# Side-chain swaps in a nanobody against an HxsD-like protein

Target, an HxsD-like protein from Lachnospiraceae: MNRMTLQKEIYPKSAIEETIQAFSRIAKIHMEEEKENYYSLTFEQCLADPQRTMDEFGNYVLAETIRAAGGMYD

Starting nanobody (both chains numbered sequentially): QVQLVESGGGLVQPGGRLRLSCAASGFTSSIVYMQWYRQSPGTERELVAAIWIGSGSADYGDSVKGRFTISRDNAKTTVYLEMNSLKPEDTATYYCSADTGAGDYWGRGTQVTVSS

All structures and binding outcomes here are computed predictions, not measurements.

## W52F/A58T

The starting nanobody is the first reference. In its CDR2 loop, Trp52 rests against target Phe23, Ile26, Arg52, Thr53 and Glu56, while Ala58 grazes target Arg52. The mutant comes out behind in the prediction. Thr58 makes a backbone hydrogen bond to Arg52, but Phe52 no longer packs against Arg52 or Thr53, suggesting that the smaller ring covers too little surface.

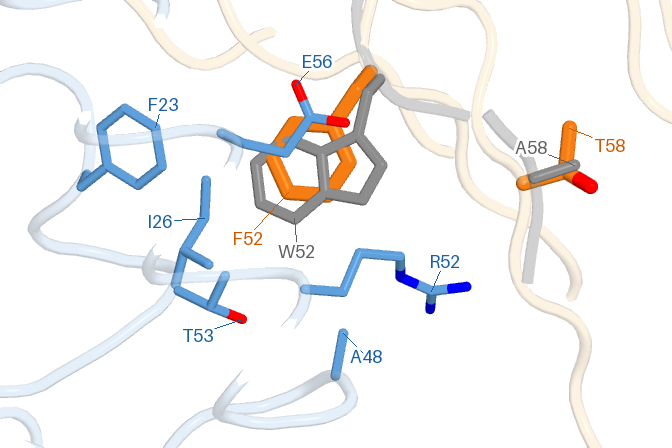
W52F/A58T near target Phe23, Ile26, Arg52, Thr53 and Glu56, with old side chains gray, new ones orange and target residues blue. Dashes in these pictures mark polar contacts in a single prediction; the text counts only contacts that most of the models share.

## S55G/D99H

Ser55 in CDR2 hydrogen-bonds to target Glu56. Asp99 in CDR3 lies against target Arg25 and Ile26, forming a salt bridge with the arginine. Predicted binding is stronger, and this mutant becomes the reference. Both polar links disappear, but His99 keeps the packing, the pose shifts, and binder Thr100 gains a backbone hydrogen bond to Arg25. Several other contacts are lost, so the reason for the gain is unclear.

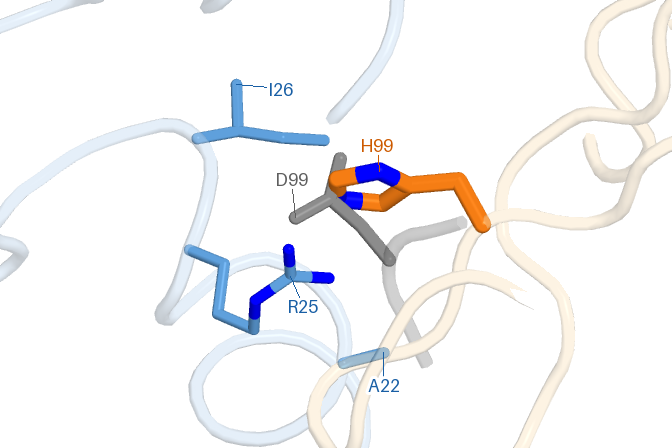
D99H beside target Ala22, Arg25 and Ile26.

## G54R/G55S/D104T

Gly54 skims target Asn59, Tyr60 and Ala63, Gly55 skims Asn59, and Asp104 forms a salt bridge with target Arg25. The modelled interface improves, and all three swaps are kept. Arg54 lies along Tyr60 and Ala63 and pairs its charge with target Glu64. Ser55 restores the Glu56 hydrogen bond, and binder Tyr33 gains target Leu47 and Ala48. Together these probably outweigh the bridge that Thr104 gives up.

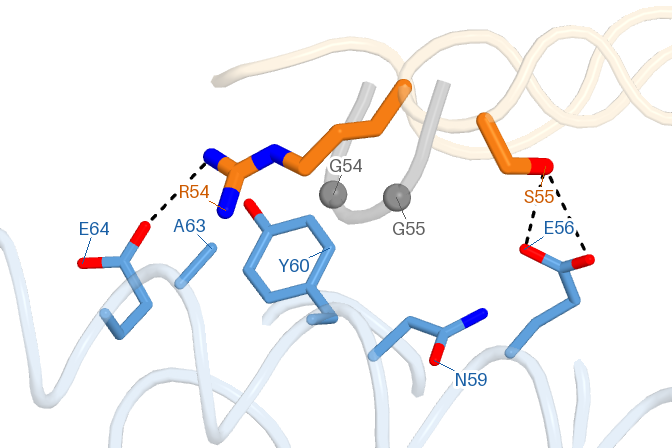
G54R/G55S among target Glu56, Asn59, Tyr60, Ala63 and Glu64.

## Y33F/W52L

Tyr33 in CDR1 covers target Ile26, Leu47 and Ala48, and Trp52 spans the neighbouring patch. This mutant is far less likely to bind, by the model, which cannot place it reliably. Shrinking tryptophan to leucine plausibly leaves a gap, though the lost tyrosine hydroxyl may also matter.

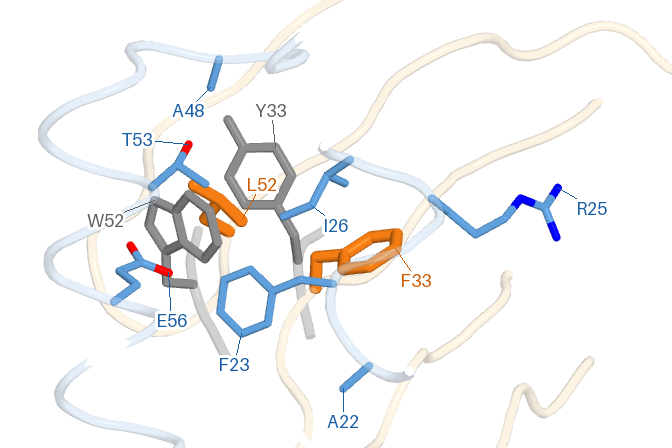
Y33F/W52L near target Phe23, Ile26, Ala48, Thr53 and Glu56.

## S30N/Y33L

Ser30 in CDR1 just reaches target Tyr60, while Tyr33 meets the target's Ile26, Leu47 and Ala48. Predicted binding is about the same, and the reference stays. Leu33 retains only Ile26, but Asn30 hydrogen-bonds to Tyr60, and binder Ser57 picks up target Arg52 and Glu56. The gains may offset the lost packing.

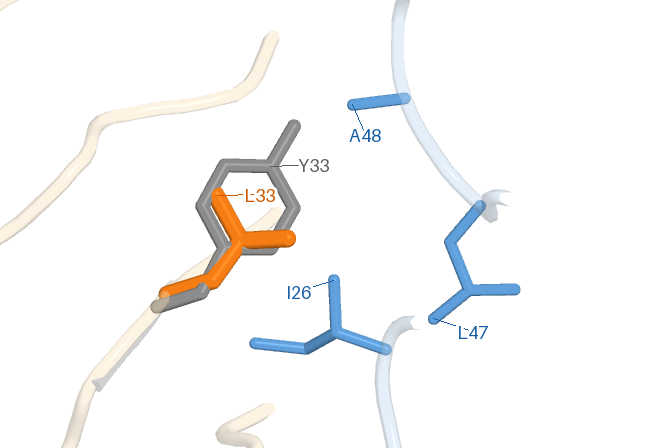
Y33L beside target Ile26, Leu47 and Ala48.

## T100W/G101Y/G103W

In CDR3, Gly101 makes backbone hydrogen bonds with target Gln21, Ala22 and Ser24. Thr100 brushes target Ala22 and Arg25, and Gly103 brushes Arg25. The modelled interface deteriorates. Tyr101 finds target Glu18, Gln21, Ala22 and Arg25, but neither tryptophan gains a hold. Gly101's original bonds and the salt bridge from binder Arg54 are lost, suggesting that the added bulk disturbs the fit.

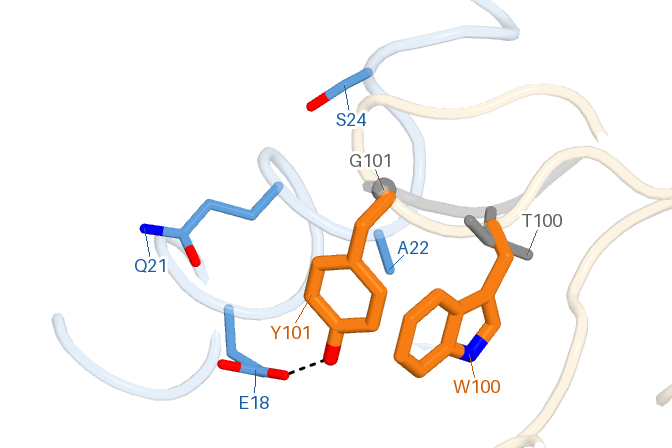
T100W/G101Y near target Glu18, Gln21, Ala22 and Ser24.

## T100D/G101S

Smaller side chains now replace the loosely contacting Thr100 and the backbone-bonded Gly101. The mutant falls behind in the prediction. Asp100 forms no salt bridge with target Arg25, and Ser101 leans on target Gln21 without the glycine's hydrogen bonds. Glycine may allow a close approach or backbone bend that even serine hinders.

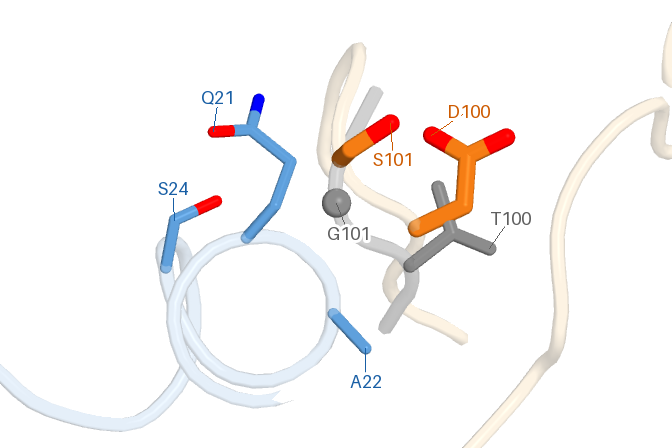
T100D/G101S near target Gln21, Ala22 and Ser24.

## Y33W/W52G/D59E

Tyr33 and Trp52 both press on target Ile26, and Asp59 in CDR2 forms a salt bridge with target Arg52. Predicted binding is much weaker, with no dependable placement. Glutamate preserves the charge, so removing the whole side chain at binder position 52 is the likeliest cause, though it is not tested alone.

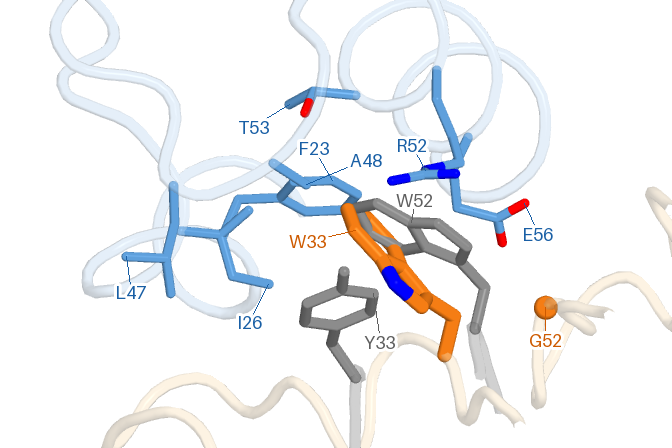
Y33W/W52G near target Phe23, Ile26, Leu47, Ala48, Arg52 and Glu56.

## Q35R/W52F

Gln35 lightly contacts target Leu47, while Trp52 reaches from target Phe23 to Glu56. By the model, the mutant is less likely to bind. Arg35 settles against Leu47, but Phe52 trades Phe23 for target Ala48, and the bridge between binder Asp59 and target Arg52 breaks. The smaller ring again seems an incomplete substitute.

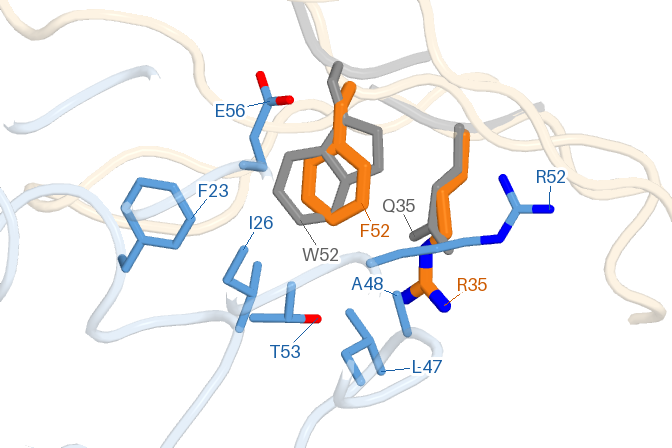
Q35R/W52F near target Phe23, Ile26, Leu47, Ala48, Arg52 and Glu56.

## S55N/G101R/G103Y

Ser55 bonds to target Glu56, Gly101 bonds to target Gln21, Ala22 and Ser24, and Gly103 sits at the edge of target Arg25. The mutant comes out far behind in the prediction and has no trustworthy pose. Large side chains at both glycines may crowd CDR3 off the helix.

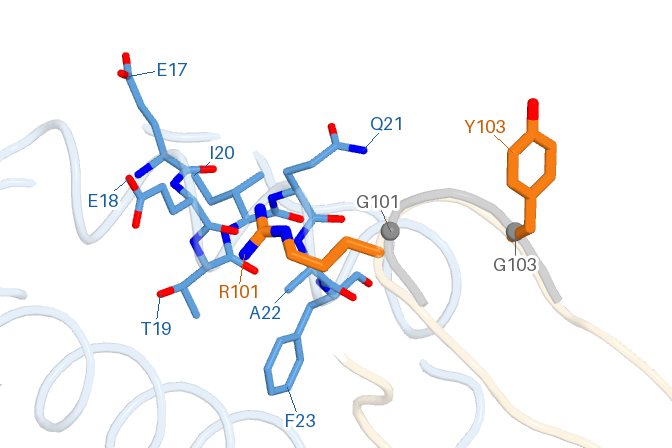
G101R/G103Y laid onto the reference pose, near target residues Glu17 through Phe23.

## S55N/T100N/G101N

Asparagine replaces Ser55, the partner of target Glu56, along with Thr100 and Gly101 beside target Ala22. The modelled interface deteriorates sharply, leaving the placement uncertain. Losing Gly101 again is a plausible cause, but S55N is also shared with the previous mutant and could contribute.

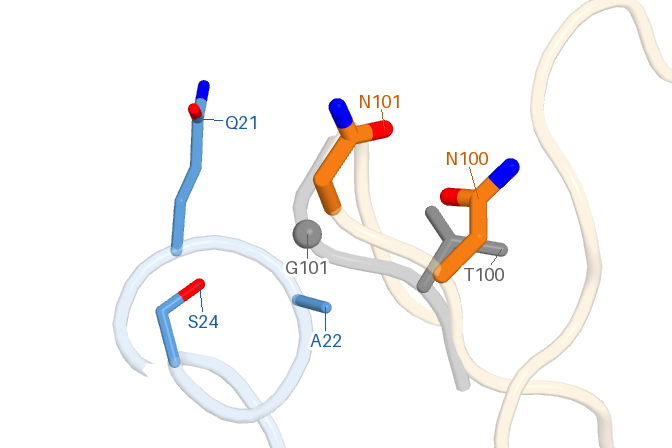
T100N/G101N near target Gln21, Ala22 and Ser24.

## Y33H/D59K

Tyr33 lies over target Ile26, Leu47 and Ala48, and Asp59 pairs with target Arg52. Predicted binding is far weaker, and the model settles on no convincing arrangement. Lysine would turn a charge attraction into repulsion, while the more polar histidine may suit the hydrophobic patch poorly.

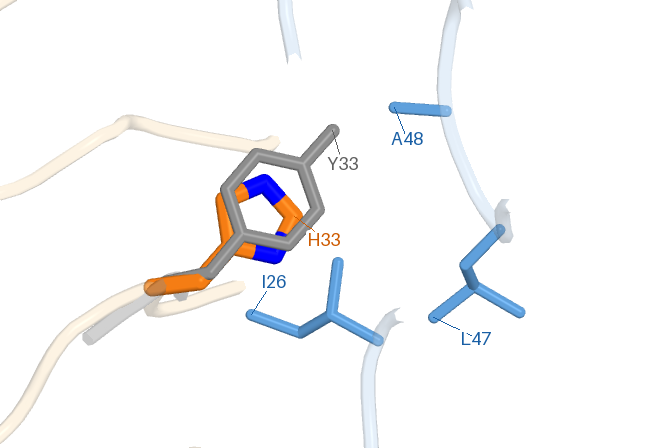
Y33H beside target Ile26, Leu47 and Ala48.

## Q35L/W52L

Gln35 only grazes target Leu47, whereas Trp52 is extensively engaged around target Phe23 and Ile26. The mutant is much less likely to bind, by the model, and its pose is unreliable. Both mutants carrying Leu52 fare this way, suggesting that hydrophobicity cannot replace a broad ring.

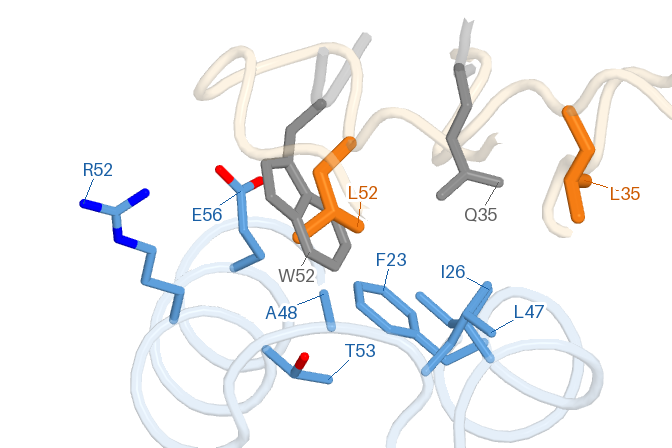
Q35L/W52L near target Phe23, Ile26, Leu47, Ala48, Arg52 and Glu56.

## Y33W/S55R

Tyr33 contacts target Ile26, Leu47 and Ala48, and Ser55 hydrogen-bonds to target Glu56. The mutant comes out behind in the prediction. Yet Trp33 keeps all those partners, and Arg55 forms a salt bridge with Glu56 while touching target Asn59. The contacts do not explain the decline.

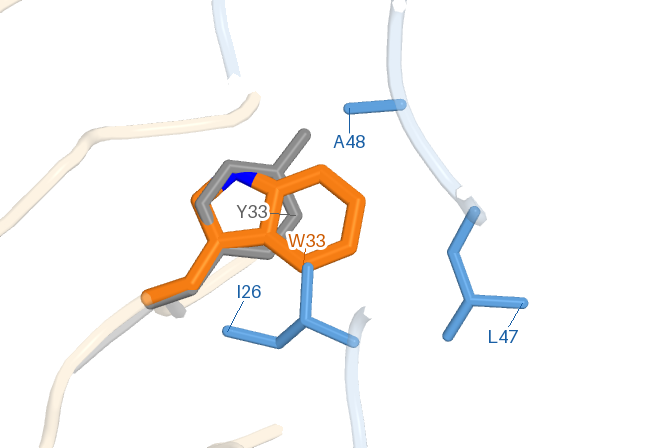
Y33W beside target Ile26, Leu47 and Ala48.

## W52Q/T100P/G101L

These swaps replace Trp52, which covers target Phe23 and Ile26, and the Thr100 and Gly101 pair beside target Ala22. Predicted binding weakens greatly, with no credible pose. Glutamine lacks the aromatic surface, and proline and leucine restrict the loop, so both sites may suffer.

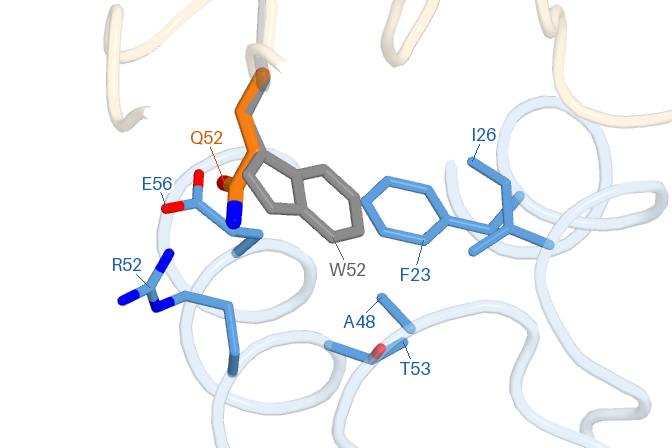
W52Q laid onto the reference pose, near target Phe23, Ile26, Arg52, Thr53 and Glu56.

## M34T/S57R

Met34 has no lasting target contact, and Ser57 in CDR2 brushes target Arg52 and Glu56. The modelled interface improves, making this the new reference. Thr34 also stays clear of the target, while Arg57 lies against Arg52 despite their like charges. Arginines can stack their flat ends, and binder Asp59 may temper the repulsion, but an indirect effect of Thr34 remains possible.

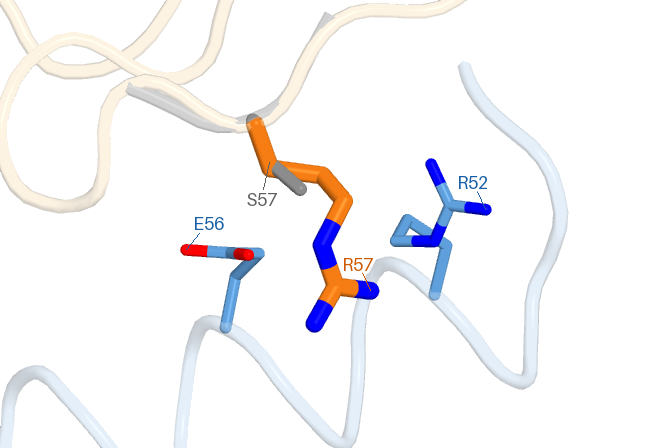
S57R beside target Arg52 and Glu56.

## V32R/R54Y/G101P

Val32 in CDR1 nestles against target Ala22, Phe23 and Ile26. Arg54 lies along target Tyr60 and Ala63 and bridges to Glu64, while Gly101 bonds to target Gln21 and Ser24. The mutant falls far behind in the prediction and cannot be placed with confidence. Any swap could be responsible: Arg32 brings charge into a hydrophobic spot, Tyr54 cannot form the salt bridge, and Pro101 lacks a backbone NH.

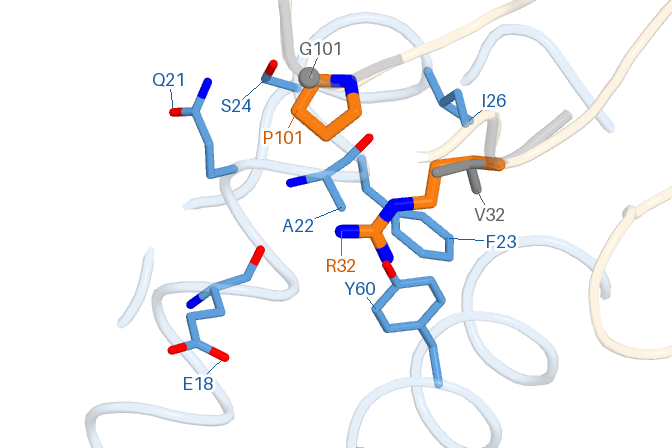
V32R/G101P laid onto the reference pose, near target Gln21, Ala22, Phe23, Ser24 and Ile26.

## The resulting design and what the target favors

The best design carries M34T/G54R/S57R/D99H/D104T. It comes out far ahead of the start in the prediction, with a confidently modelled interface.

Its sequence: QVQLVESGGGLVQPGGRLRLSCAASGFTSSIVYTQWYRQSPGTERELVAAIWIRSGRADYGDSVKGRFTISRDNAKTTVYLEMNSLKPEDTATYYCSAHTGAGTYWGRGTQVTVSS

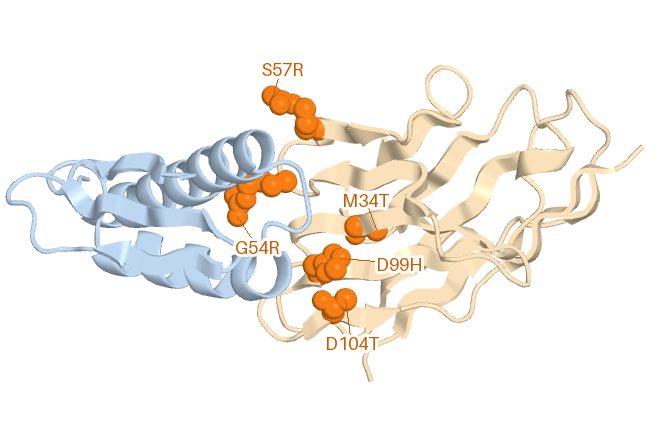
The whole final complex, with the target pale blue, the binder pale orange and side chains that differ from the start as orange spheres.

The predictions favor hydrophobic and aromatic cover around target Ile26. Binder Trp52 supplies the broadest contact, supported by a compact Val32 and the rings of Tyr33 and His99. Position 33 has some latitude, since leucine is tolerated alongside S30N.

Around this core, they favor a long, positive Arg54 reaching target Glu64, a small Ser55 bonding to target Glu56, and an acidic Asp59 with Arg57 beside target Arg52. In CDR3, the backbones of Gly101 and Ala102 bond to target Gln21, Ser24 and Arg25, and salt bridges to Arg25 appear dispensable.

The changes to avoid, by these predictions, are shrinking Trp52, replacing Gly101, loading CDR3 with bulky residues and probably reversing the charge of Asp59. Every mutant combines swaps, so these preferences remain inferences, best supported at binder positions 52 and 101.